Engineer: The target is an acyl carrier protein from Bacteroidota: MERNELLNEFKTRLRPYVTDKEVLEDFDEQTHLTNDLHINSAHVIDVVLDVENAFDILIDDASFEKITTVGSCIDLIIEKTAEKLQ

The starting design is a 92-residue minibinder: SLARIKFNVMMQYLAVLRYSKDPELKARVRALFGEFEAVFDRLVAAVAGGEDEAAEEYLADAEEIIEDFAEIIEELEEELEAAGIPPPPLNN

The two are predicted to dock like this:
């Protein structure tokens, strides 16, 4: 619901896949999953699955290009949550 | 293009992990994706280095792995059909 709560929850979901935990100290919406957090392709898939389970949503293939920054991921979670309530 | 090839394989990998309830199929696809990533990294490096013969060899290797992915997708579809579940969309 609240964006700050989503950001904190998303950070928790990313933490297992981030090798250098110090990069999470500067975590914000502009943080890039691959460029800044160094999450590889296999772990991007793991993050998607964890997010789908945590938020009870489905992230379709067309949405995958939106998985770039923390902010774009939060936008996507909000969008897919709204879609399932229809 | 190389980006499209990787994207398609990633979507097949995701579909198996998302929809299969068979832990052995999931383990197989994780191992296969690991093989794919290793070959794909070699392919990208060979293309970037202008190593045409090496790139063709790595592309052939990647294509064999892609065929193995197609077989795993067929196994997923059979699993879901047996459970009475419609085939999942692999697109948006």

How does it sit?

Analyst: Structures and binding effects here are computed predictions and may be mistaken. On binder helix 1, M10, M11, Y13, L14 and L17 cover a hydrophobic target patch formed by I45, L49 and F64. Binder K6 hydrogen-bonds to target S41, while R18 reaches target E52. On helix 2, R30 pairs with target D46, and F33 rests against target S41 and A42.

Engineer: Is the A38S candidate a stronger or weaker binder than the baseline?

Analyst: Neither, it is predicted about on par. Neither side chain keeps contact with the target from this helix 2 position. Binder Y13 picks up target A42, and binder E37 hydrogen-bonds to the target's S41 backbone, without evident benefit. The baseline stays.

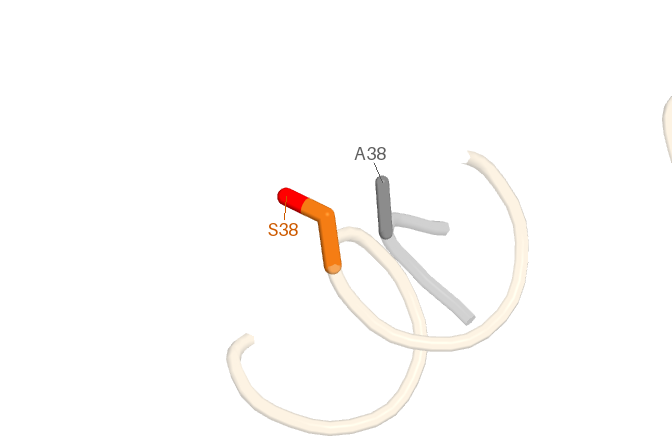
A38S, with the old side chain gray and the new orange; target residues, otherwise blue, are too distant to appear. Each close-up shows one of several predicted models, with close polar atoms joined by dashes; a bond that most other predictions lack is treated as absent in the text.

Engineer: After R30K, how well does this binder bind?

Analyst: Probably less well than before. Arginine forms a salt bridge with target D46, and the lysine candidate cannot be placed reliably. The charge is retained, so arginine's reach and broad hydrogen-bonding tip may matter.

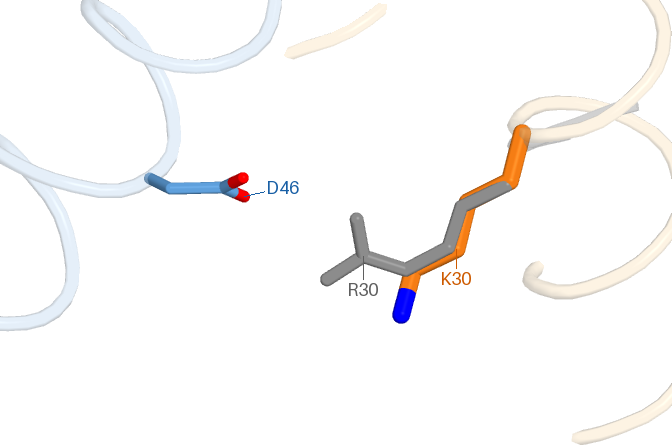
R30K beside target D46.

Engineer: I'm curious whether E37K leaves the target bound more firmly.

Analyst: No, far less firmly in the prediction. Binder E37 only grazes target S41 and A42, yet with lysine the binding arrangement becomes uncertain. Such light contact doesn't explain the loss, though the charge reversal may contribute.

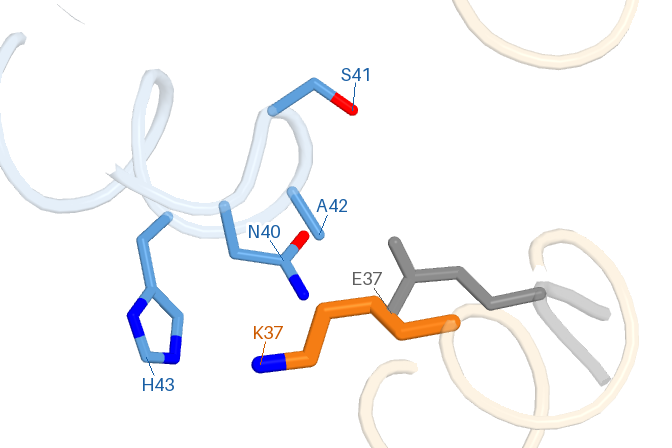
E37K near target N40, S41, A42 and H43.

Engineer: Does R18H sacrifice binding strength?

Analyst: Yes, a great deal of predicted strength. Binder R18 lies against target L49 and L58, forms a salt bridge with E52 and hydrogen-bonds to the I59 backbone. The histidine candidate has no dependable placement. A shorter, mostly neutral side chain presumably cannot do all those jobs.

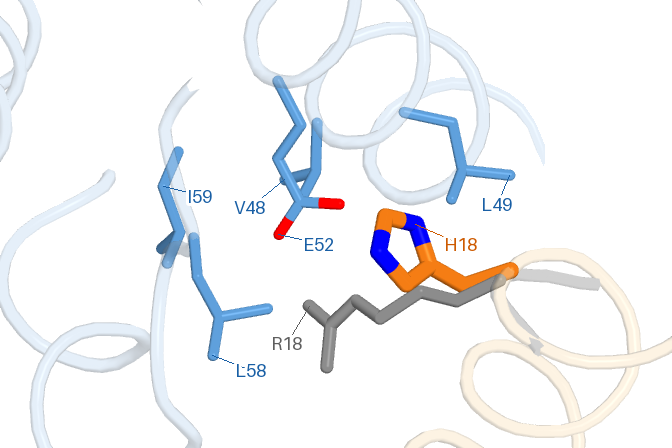
R18H, overlaid on the earlier design's pose, with target V48, L49, E52, L58 and I59.

Engineer: Verdict on K6L?

Analyst: Predicted to be highly detrimental. Leucine cannot donate the hydrogen bond that binder K6 gives target S41, and how this candidate sits is unresolved. That edge of the interface seems to need a polar partner.

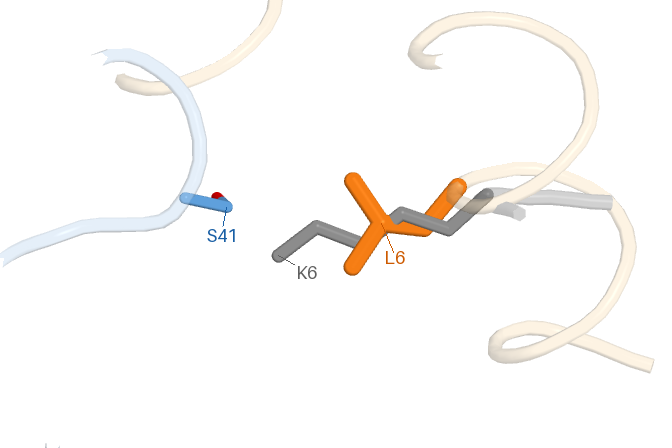
K6L beside target S41.

Engineer: Does L14I make a stronger or weaker binder?

Analyst: Much weaker, by prediction. Binder L14 nestles among target I45, L49 and F64, whereas isoleucine yields no convincing complex. Both are equally large and greasy, so branching next to the backbone may fit poorly here.

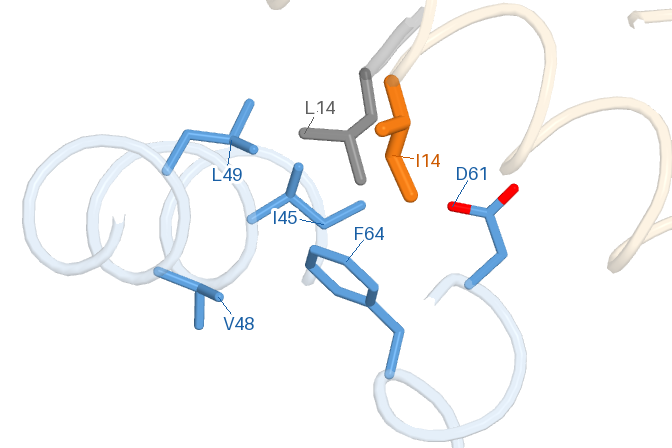
L14I with target I45, V48, L49, D61 and F64.

Engineer: How well does it bind after G34A?

Analyst: Probably better than before, and this becomes the baseline. Neither residue has lasting target contact, so the interface offers no explanation. Alanine favors helices more than glycine does and may steady binder helix 2.

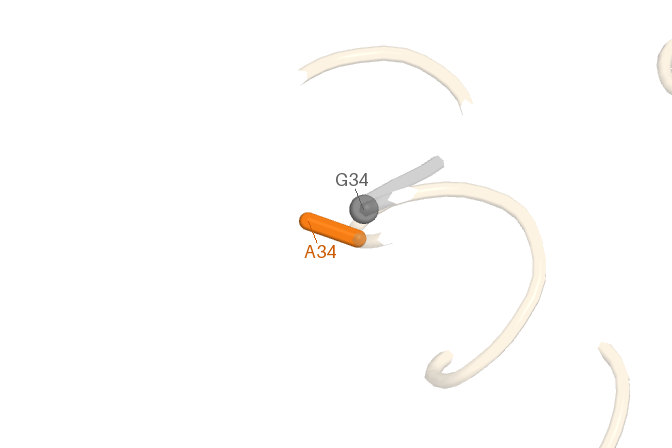
G34A, with no target residue near enough to show.

Engineer: Does L14N leave the target held more firmly?

Analyst: No, the expected hold is far looser. Leucine's packing against target I45, L49 and F64 gives way to an uncertain placement. A small polar amide is probably ill suited to that oily patch.

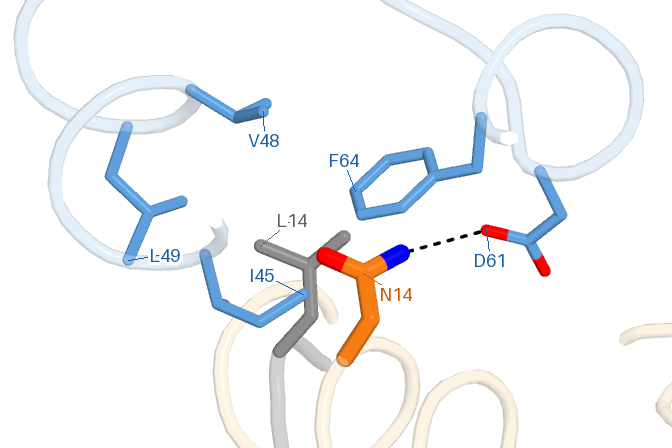
L14N with target I45, V48, L49, D61 and F64.

Engineer: Does A3P cost binding strength?

Analyst: No, predicted strength improves, and the substitution joins G34A in the baseline. Neither alanine nor proline consistently touches the target. Proline often suits a helix's first turn and might stabilize the start of binder helix 1.

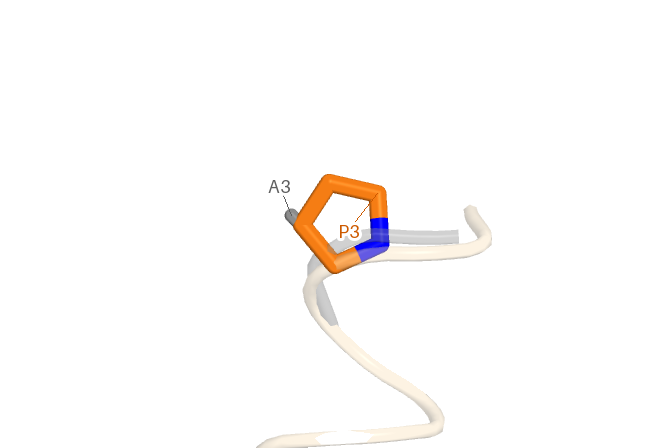
A3P, with no target residue within drawing distance.

Engineer: What is the verdict on E37Q?

Analyst: Strongly detrimental, as modelled. Glutamate brushes target S41 and A42, and glutamine brushes only S41, a small change for so large a drop. Together with E37K, this suggests the binder's negative charge matters here.

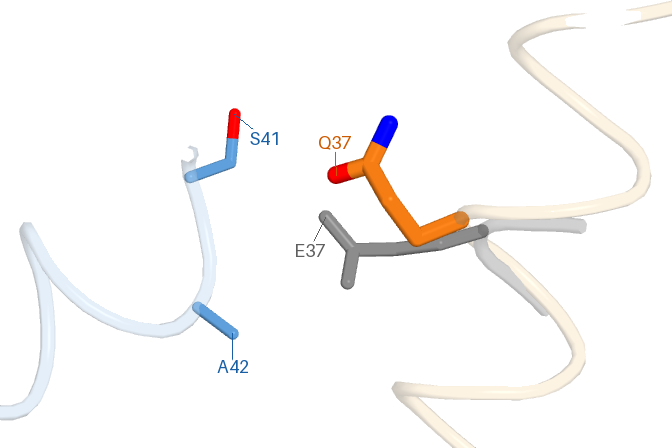
E37Q near target S41 and A42.

Engineer: Is Y13L stronger or weaker than the baseline?

Analyst: Stronger, the prediction says, so it is carried forward. Both side chains press against target I45. Meanwhile, binder M10 gains contact with target F64, and binder L14 loses it. The more compact leucine may let helix 1 settle more comfortably.

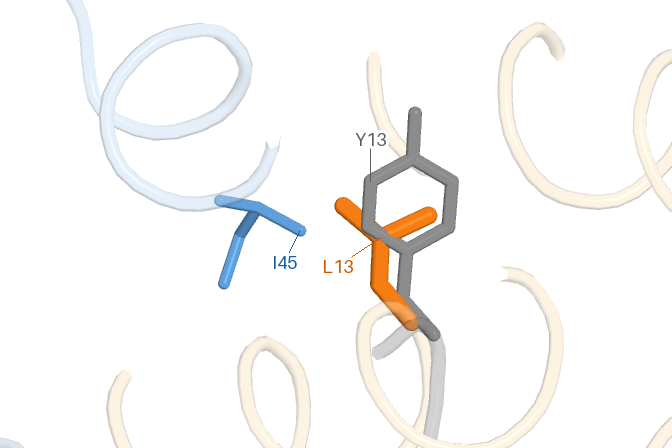
Y13L beside target I45.

Engineer: And how well does it bind with R30S?

Analyst: Probably far less well. Serine is too short and lacks the charge to reproduce the salt bridge to target D46, and no trustworthy arrangement emerges. As with lysine, the result points to a need for arginine itself.

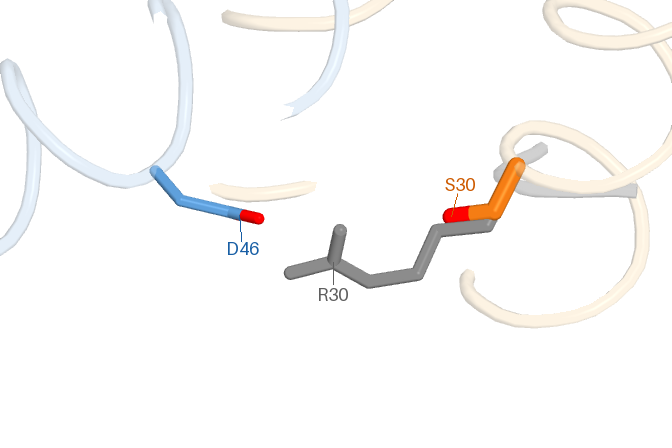
R30S beside target D46.

Engineer: Would L14V grip the target more firmly?

Analyst: No, far less firmly as computed. The baseline's leucine now meets target I45, V48 and L49, while valine meets I45 and F64. Binder F7 and M10 both lose target F64, and M10 also loses S41. Valine branches early, like isoleucine, and probably fills the patch poorly.

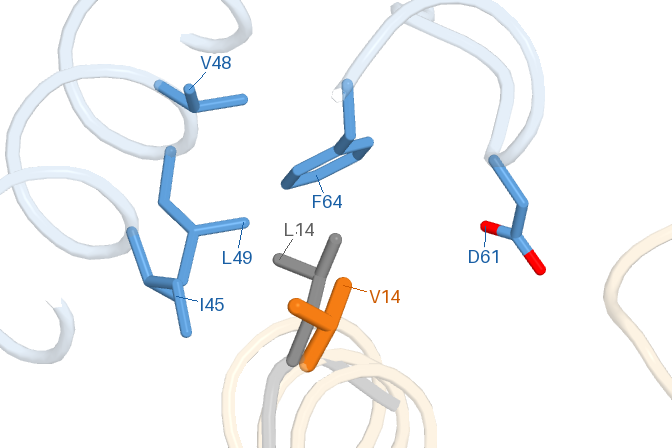
L14V with target I45, V48, L49, D61 and F64.

Engineer: Is binding strength given up with M10S?

Analyst: Yes, the predicted loss is large. Binder M10 spans target S41, I45 and F64, but serine just skims I45. Removing the long nonpolar chain likely leaves a gap.

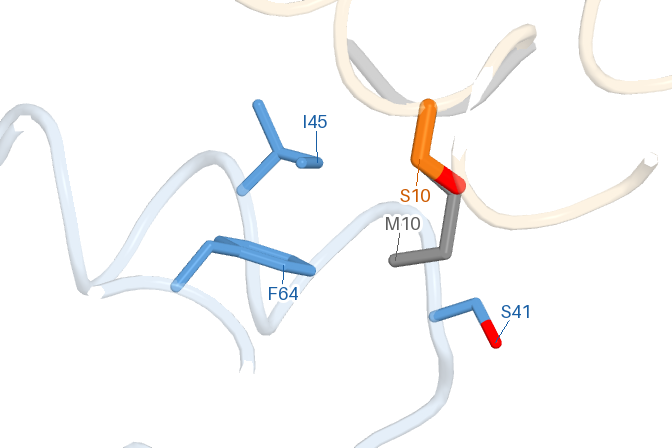
M10S with target S41, I45 and F64.

Engineer: Your verdict on L14Y?

Analyst: About neutral in the prediction, so leucine stays. Tyrosine keeps target I45, V48 and L49, adds F64 and E52, and hydrogen-bonds to E52. However, binder M10 loses target F64, and binder R18 loses its bond to the target's I59 backbone. The gains and losses may cancel.

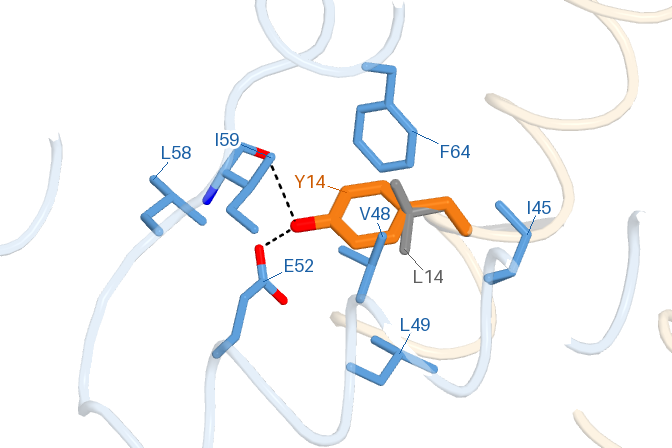
L14Y with target I45, V48, L49, E52, L58, I59 and F64.

Engineer: Does L14F come out stronger or weaker?

Analyst: Weaker, as predicted binding goes. Phenylalanine adds target F64 to leucine's contacts, and binder L13 gains target A42, but binder R18 loses target L58. Either aromatic ring seems to disturb R18, and phenylalanine lacks the hydroxyl that may compensate in tyrosine.

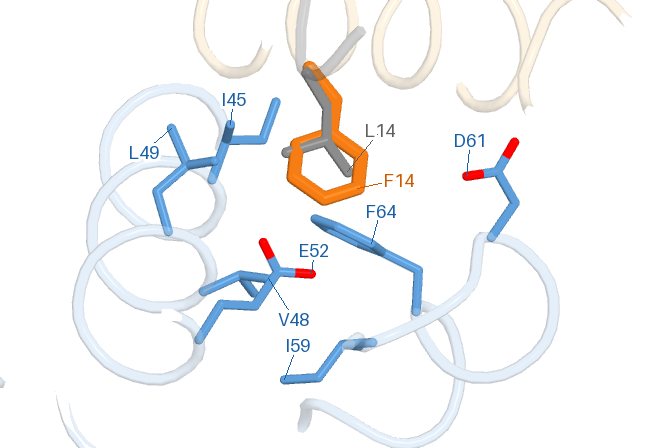
L14F with target I45, V48, L49, E52, I59, D61 and F64.

Engineer: Which design is best overall?

Analyst: The one carrying G34A, A3P and Y13L, which is confidently placed and predicted to bind far better than the start: SLPRIKFNVMMQLLAVLRYSKDPELKARVRALFAEFEAVFDRLVAAVAGGEDEAAEEYLADAEEIIEDFAEIIEELEEELEAAGIPPPPLNN

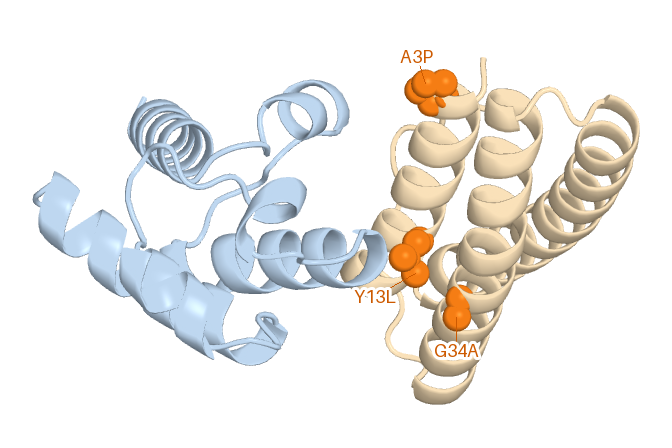
The final complex, with the target pale blue, the binder pale orange and side chains differing from the start as orange spheres.

Engineer: What does this target want from a binder?

Analyst: The predictions favor well-fitted hydrophobic side chains over target I45, V48, L49 and F64: a long methionine at binder position 10 and leucines at 13 and 14. Binder F7, M11, L17 and F33 also pack against the target, though their roles are untested. Around that core, the predictions favor binder K6 for target S41, R18 for E52 and the I59 backbone, R30 for D46, and glutamate at binder position 37. Away from the interface, they favor binder P3 and A34.

They argue against replacing those charged residues, even conservatively, or shrinking M10. At position 14, they disfavor early branching, a small polar side chain or phenylalanine, while tyrosine only breaks even despite its extra contacts.